Biochemist: The target is glucosamine 6-phosphate N-acetyltransferase from green plants, and the binder is a nanobody.

Target sequence: MSKRKDTYKVVVIEDLDKGSIIATATLVVELKFIRGCSKCGHIEDVVVDSTYRGLRLGLRIIEALMKAAEEAGCYKVILDCSEENVPFYEKCGLIKKEVQCVRYL

Starting nanobody: EVQLVESGGGLVQPGGSLRLSCAASGRNINLLAGGWYRQAPGKGRELVAGISNSGSGTGYADSVKGRFTISRDNAKNTLYLQMNSLRPEDTAVYYCAFGLSDRGNPGIVIFLYWGQGTLVTVSS

This is the structural model for those sequences.
Amino acid sequence: MSKRKDTYKVVVIEDLDKGSIIATATLVVELKFIRGCSKCGHIEDVVVDSTYRGLRLGLRIIEALMKAAEEAGCYKVILDCSEENVPFYEKCGLIKKEVQCVRYL
Amino acid sequence: EVQLVESGGGLVQPGGSLRLSCAASGRNINLLAGGWYRQAPGKGRELVAGISNSGSGTGYADSVKGRFTISRDNAKNTLYLQMNSLRPEDTAVYYCAFGLSDRGNPGIVIFLYWGQGTLVTVSS
Repeated sequence: MSKRKDTYKVVVIEDLDKGSIIATATLVVELKFIRGCSKCGHIEDVVVDSTYRGLRLGLRIIEALMKAAEEAGCYKVILDCSEENVPFYEKCGLIKKEVQCVRYL
Repeated sequence: EVQLVESGGGLVQPGGSLRLSCAASGRNINLLAGGWYRQAPGKGRELVAGISNSGSGTGYADSVKGRFTISRDNAKNTLYLQMNSLRPEDTAVYYCAFGLSDRGNPGIVIFLYWGQGTLVTVSS
């Protein structure tokens, strides 16, 4: 139970004036035992309210997740995205590396 | 590294009061905006109350206005939620959170530090 708090780190961007969540995402911290217990961060479930323009919410939430990963001791951070979103993540400092393969069950 | 520990939750009758505390360690909270969130079973997490880093600005969800008061004591590194006139619909796990205000948009807060939550049950 308490181990899951170190594994999942939630970031929320709130508009306090409206009481609205306008962006959210999760960092999942994977502990890699083979590499001397190194940590890899996984960005998941990124949602940004597209009606909030000029605030760079996408960039801001990725930067907050990178800060959370650094504080957790992650040596890298990865995510999966559509080809359409690759340029956005490249602006956030990530690089395209590999592709996701999936099997639905 | 910030650790947040909530306390003060429990079982209370309708109309009763509870005071939640959130003790922070590992970082001074005096530059961080604070918030209390709650999550009822089967529902998403929602902001209940927010407070600026200085304590001068506060905001509340409509469902709790006039009943709940957020406050902070930066010298004690602690955030509080005074909950009065509790109703069964206030039953939830309550989470404290801290985050950074946007310098250009101070009503926009990036909450990245979270407690484990404390259960509040309002039941006869």

Where do they meet?

Structural biologist: Along the target's strand from Val10 to Asp15, and on neighbouring loops and helices. The nanobody's CDR3 loop lies alongside, with Gly107, Val109 and Phe111 making backbone hydrogen bonds to the target's Leu16, Glu14 and Val12, respectively. Every structure and binding effect here is computed, not measured.

Biochemist: What do Leu31Thr, Asp102Phe and Leu112Ile do to the nanobody?

Structural biologist: They are predicted to improve binding, so this mutant becomes the parent, the design we build on. Asp102 gives up a salt bridge to the target's Arg60, but Phe102 lies against Ile13, Leu57 and Arg60, plausibly burying nonpolar surface. Ile112 reaches the target's Ala64, while residue 31 in CDR1 has no steady contact. No substitution can take sole credit.

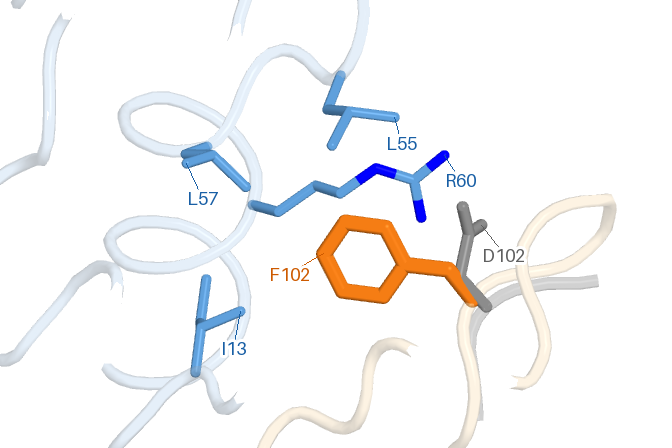
Asp102Phe beside Ile13, Leu55, Leu57 and Arg60, with the old side chain gray, the new one orange and target residues blue. Here and below, any dashes link polar atoms that lie close in one sampled model; the text counts only contacts that most of the models share.

Biochemist: And Val109Tyr, Ile110Trp and Phe111Met?

Structural biologist: That mutant ranks far lower, with no reliable placement. The parent's Ile110 nestles among the target's Val11, Ile13 and Ala64, where tryptophan may be too bulky, though both its neighbours change too.

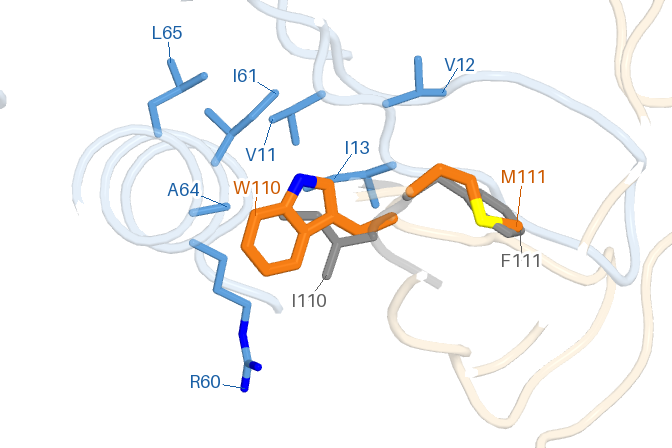
Ile110Trp and Phe111Met overlaid on the parent's pose, near target Val11, Val12, Ile13 and Ala64.

Biochemist: What about Ile108Arg alone?

Structural biologist: It is much less likely to bind, by the model. Ile108 rests against the target's Ile22 and Leu55. The mutant's pose is uncertain, but a charged side chain probably suits that greasy patch poorly.

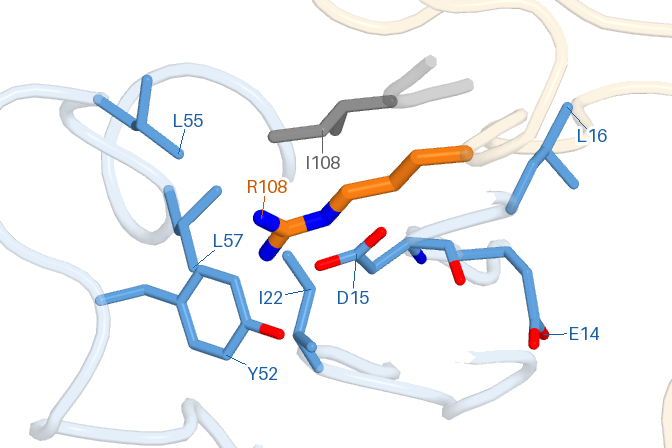
Ile108Arg overlaid on the parent's pose, near target Ile22, Tyr52 and Leu55.

Biochemist: Gly107Pro, Phe111Leu and Ile112Arg?

Structural biologist: These are predicted to impair binding severely, leaving no trustworthy pose. Proline restricts the backbone and lacks an amide hydrogen, which could disrupt pairing with the target's Leu16. Losing the ring at 111 or placing charge near the target's Ala64 might also hurt.

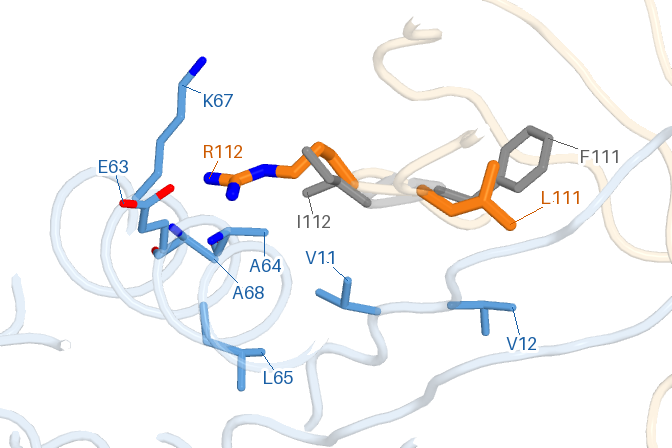
Phe111Leu and Ile112Arg overlaid on the parent's pose, near target Val11, Val12 and Ala64.

Biochemist: How does Asn105Arg fare?

Structural biologist: It ranks about level, so the parent stays. Asparagine grazes the target's Leu55, and the longer arginine leans on it, to no evident benefit.

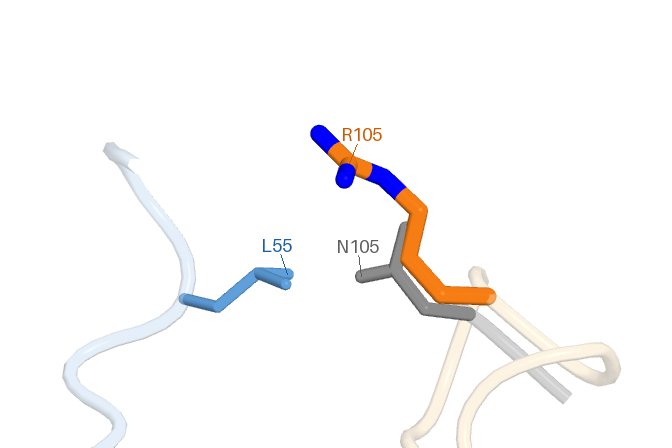
Asn105Arg beside target Leu55.

Biochemist: Thr31Ser, Phe102Tyr and Ile112Leu?

Structural biologist: This mutant ranks lower. Tyr102 gains a hydrogen bond to the backbone of the target's Leu55 but leaves Ile13 and Leu57, and Leu112 loses the target's Ala64. Ser31 makes no lasting contact. The new polar bond may not repay the lost packing.

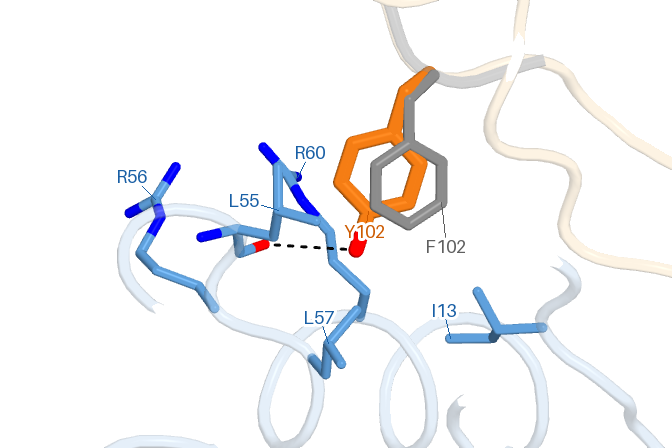
Phe102Tyr among target Ile13, Leu55, Leu57 and Arg60.

Biochemist: What about Ile110Met?

Structural biologist: It is predicted to improve binding and is carried forward. Methionine touches the same target residues, Val11, Ile13 and Ala64, while the binder's Ile108 loses Leu55. The contacts don't explain the gain, though a flexible, unbranched chain may fit more comfortably.

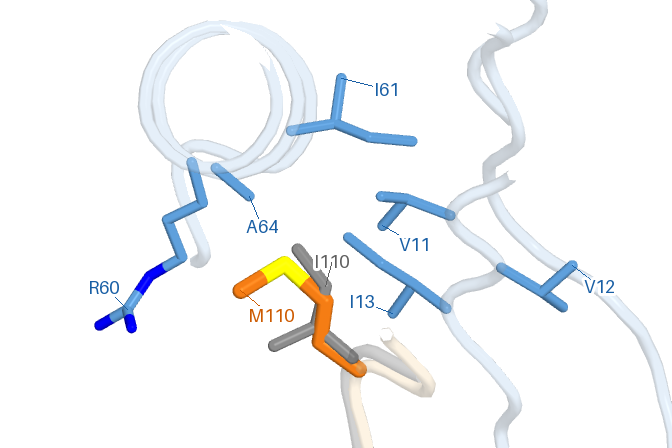
Ile110Met among target Val11, Ile13 and Ala64.

Biochemist: Phe102Tyr, Val109His and Phe111Tyr?

Structural biologist: By the model, binding becomes far less likely, and no dependable pose emerges. Each substitution adds polarity where the parent meets nonpolar target residues: Ile13, Leu55 and Leu57 for Phe102, and Leu16 for the other two. Burying those polar groups may be costly.

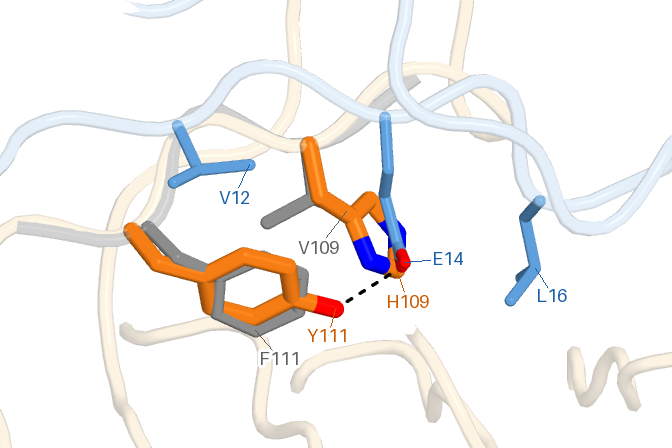
Phe111Tyr and Val109His overlaid on the parent's pose, near target Val12, Glu14 and Leu16.

Biochemist: Asn105Leu, Met110Phe and Phe111Leu?

Structural biologist: They rank far lower, and the pose is unresolved. A rigid ring may not fit where Met110 sits, and leucine may cover the target's Glu14 and Leu16 less well than Phe111.

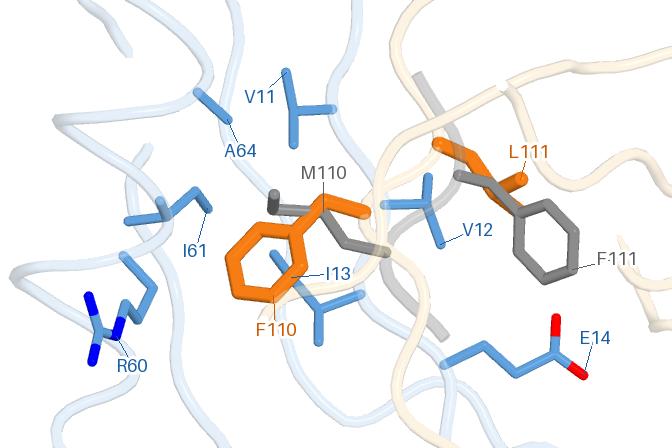
Met110Phe and Phe111Leu overlaid on the parent's pose, near target Val11, Ile13, Glu14 and Ala64.

Biochemist: And Val109Thr, Met110Ala and Phe111Leu?

Structural biologist: That combination is predicted to impair binding greatly. Without a credible pose, I can only infer that shrinking 110 and 111 and making 109 more polar strips hydrophobic cover from the target's strand.

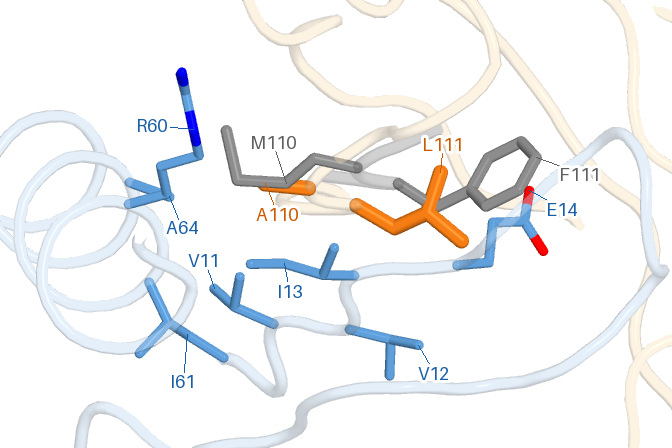
Phe111Leu and Met110Ala overlaid on the parent's pose, near target Val11, Ile13, Glu14 and Ala64.

Biochemist: Asn105Met, Val109Tyr and Ile112Trp?

Structural biologist: The mutant ranks much lower. Met105 meets the target's Leu55 and Arg60, Tyr109 keeps valine's contacts, and Trp112 reaches Lys9, Val11, Ala64 and Ala68 on the target. However, the binder's Phe102 loses Leu55 and Leu57, so the added bulk may displace more useful packing.

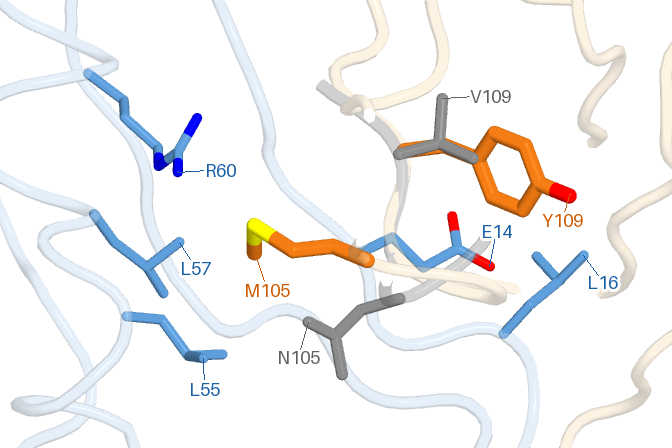
Val109Tyr and Asn105Met near target Glu14, Leu16, Leu55 and Arg60.

Biochemist: What of Asn105Trp, Gly107Phe and Met110Leu?

Structural biologist: The model finds this mutant far less likely to bind. Trp105 and Phe107 add contact with the target's Leu55 and Asp17, respectively, but Leu110 loses Val11. Either a poorer fit at 110 or the new rings could be responsible.

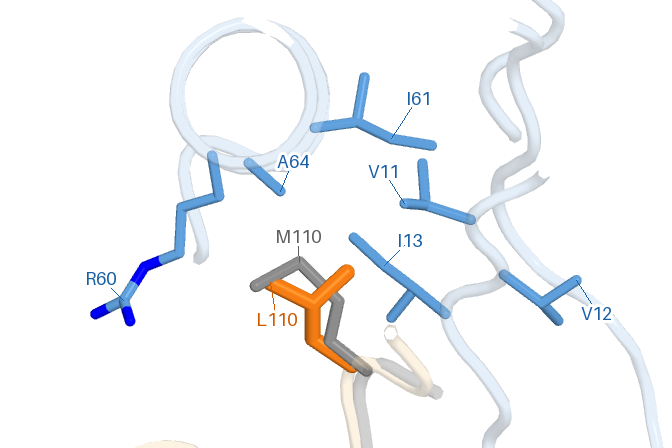
Met110Leu near target Val11, Ile13 and Ala64.

Biochemist: Asn53Ser, Ser101Ala and Asn105Arg?

Structural biologist: Together they rank higher, giving a new parent. Neither residue 53 in CDR2 nor 101 in CDR3 holds a target contact before or after, and 105 still only brushes the target's Leu55. The contacts leave this gain unexplained.

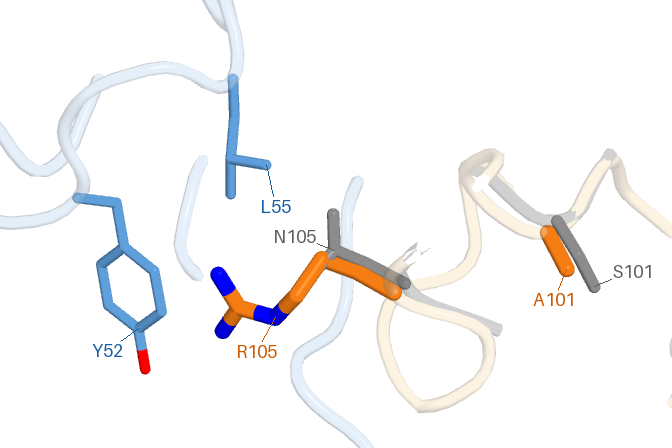
Asn105Arg and Ser101Ala with target Tyr52 and Leu55.

Biochemist: Asn28Ser?

Structural biologist: Predicted binding is essentially unchanged, and the parent stays. Neither side chain at this CDR1 position engages the target steadily.

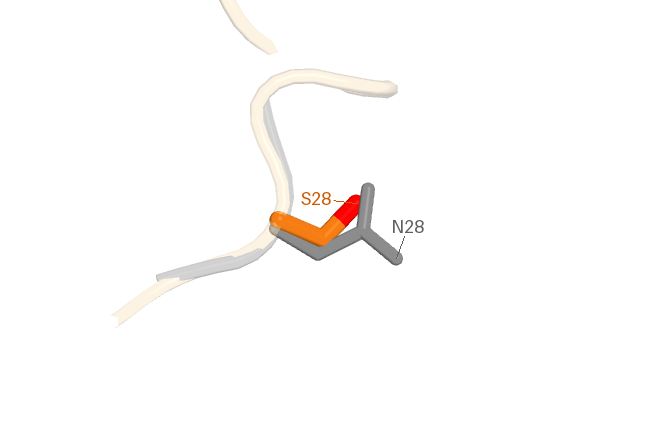
Asn28Ser, with no target residue close enough to draw.

Biochemist: How about Arg103Pro?

Structural biologist: It ranks about the same and is not kept. Neither residue has a stable target contact, and CDR3 seems to tolerate proline here.

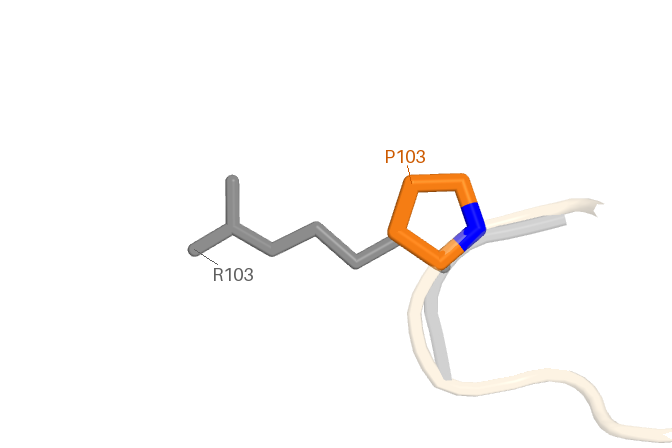
Arg103Pro, with no target residue near enough to show.

Biochemist: Ile29Val, Gly57Ser and Gly107Leu?

Structural biologist: These are predicted to impair binding. Leu107 keeps the backbone bond to the target's Leu16 and adds side-chain contact, while residues 29 and 57 stay off the interface. The binder's Phe102 slips off Leu55, which might contribute.

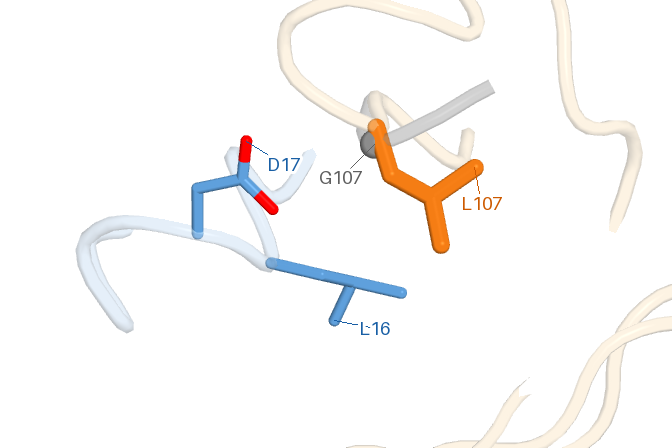
Gly107Leu beside target Leu16 and Asp17.

Biochemist: Phe102Leu, Arg105Asn and Phe111Leu?

Structural biologist: This mutant ranks far lower. Leu102 retains the target's Arg60 but loses Ile13, Leu55 and Leu57. Leu111 keeps its backbone bond but no longer covers the target's Glu14 and Leu16. Contact at 105 stays marginal, suggesting that leucine lacks the reach of one or both rings.

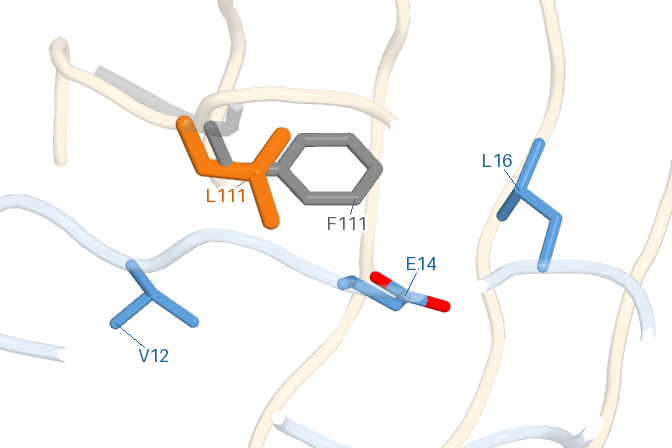
Phe111Leu near target Val12, Glu14 and Leu16.

Biochemist: And Gly57Ser by itself?

Structural biologist: It is about as likely to bind, by the model, so the parent stands. This CDR2 position has no steady target contact either way, and serine alone probably doesn't explain the earlier drop with Ile29Val and Gly107Leu.

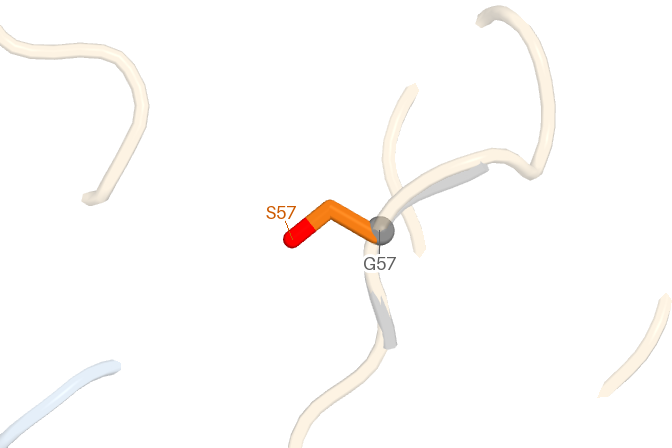
Gly57Ser, with no target residue within drawing range.

Biochemist: Ser56Gly, Arg103Pro and Gly107Leu?

Structural biologist: The ranking holds level, and they are not adopted. Leu107 keeps its backbone bond and lies against the target's Leu16 and Asp17, but the binder's Ile108 loses Ile22, perhaps offsetting that. Pro103 skims the target's Arg60, and residue 56 stays clear.

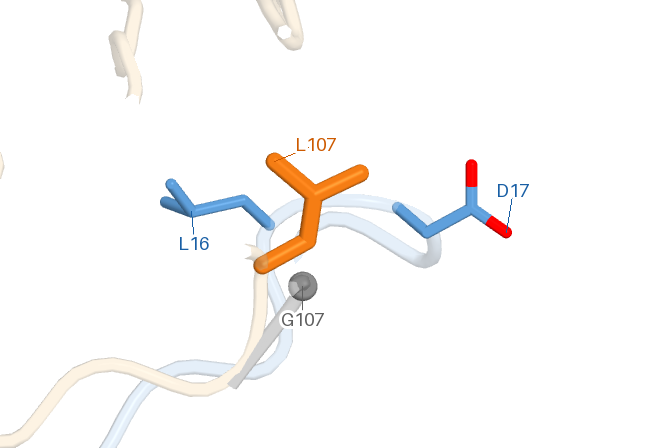
Gly107Leu next to target Leu16 and Asp17.

Biochemist: Which design comes out best overall?

Structural biologist: The one carrying Leu31Thr, Asn53Ser, Ser101Ala, Asp102Phe, Asn105Arg, Ile110Met and Leu112Ile. It ranks far higher than the start, with a confidently predicted interface.

Final nanobody: EVQLVESGGGLVQPGGSLRLSCAASGRNINTLAGGWYRQAPGKGRELVAGISSSGSGTGYADSVKGRFTISRDNAKNTLYLQMNSLRPEDTAVYYCAFGLAFRGRPGIVMFIYWGQGTLVTVSS

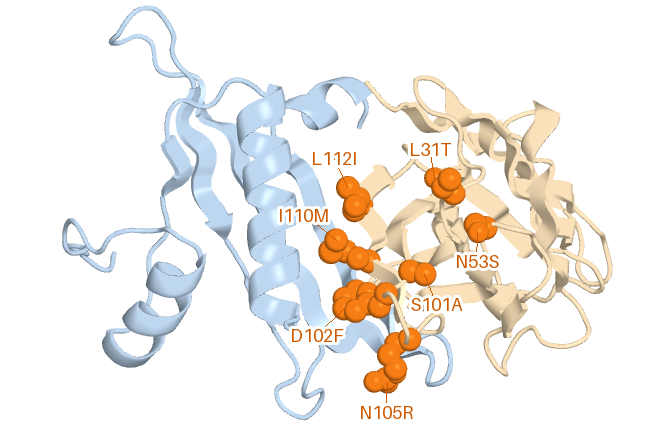
The final complex, with the target pale blue, the binder pale orange and side chains that differ from the start as orange spheres.

Biochemist: So what does this target want from a binder?

Structural biologist: The predictions favor backbone pairing through binder residues 107, 109 and 111, surrounded by closely fitted hydrophobic side chains. Phe102 covers the target's Ile13, Leu55, Leu57 and Arg60, and Ile108 meets its Ile22 and Tyr52. Met110 fits among its Val11, Ile13 and Ala64, while Val109 and Phe111 cover its Leu16. From the framework, Tyr37 and Trp114 add hydrogen bonds to the target's Glu14 and Val10.

They disfavor arginine at 108. Mutants with several substitutions also argue against replacing either phenylalanine or Val109, and against rings, alanine or leucine at 110. Extra contact at 105 or 107 brings no predicted gain that can be singled out, so preserving the central packing comes first.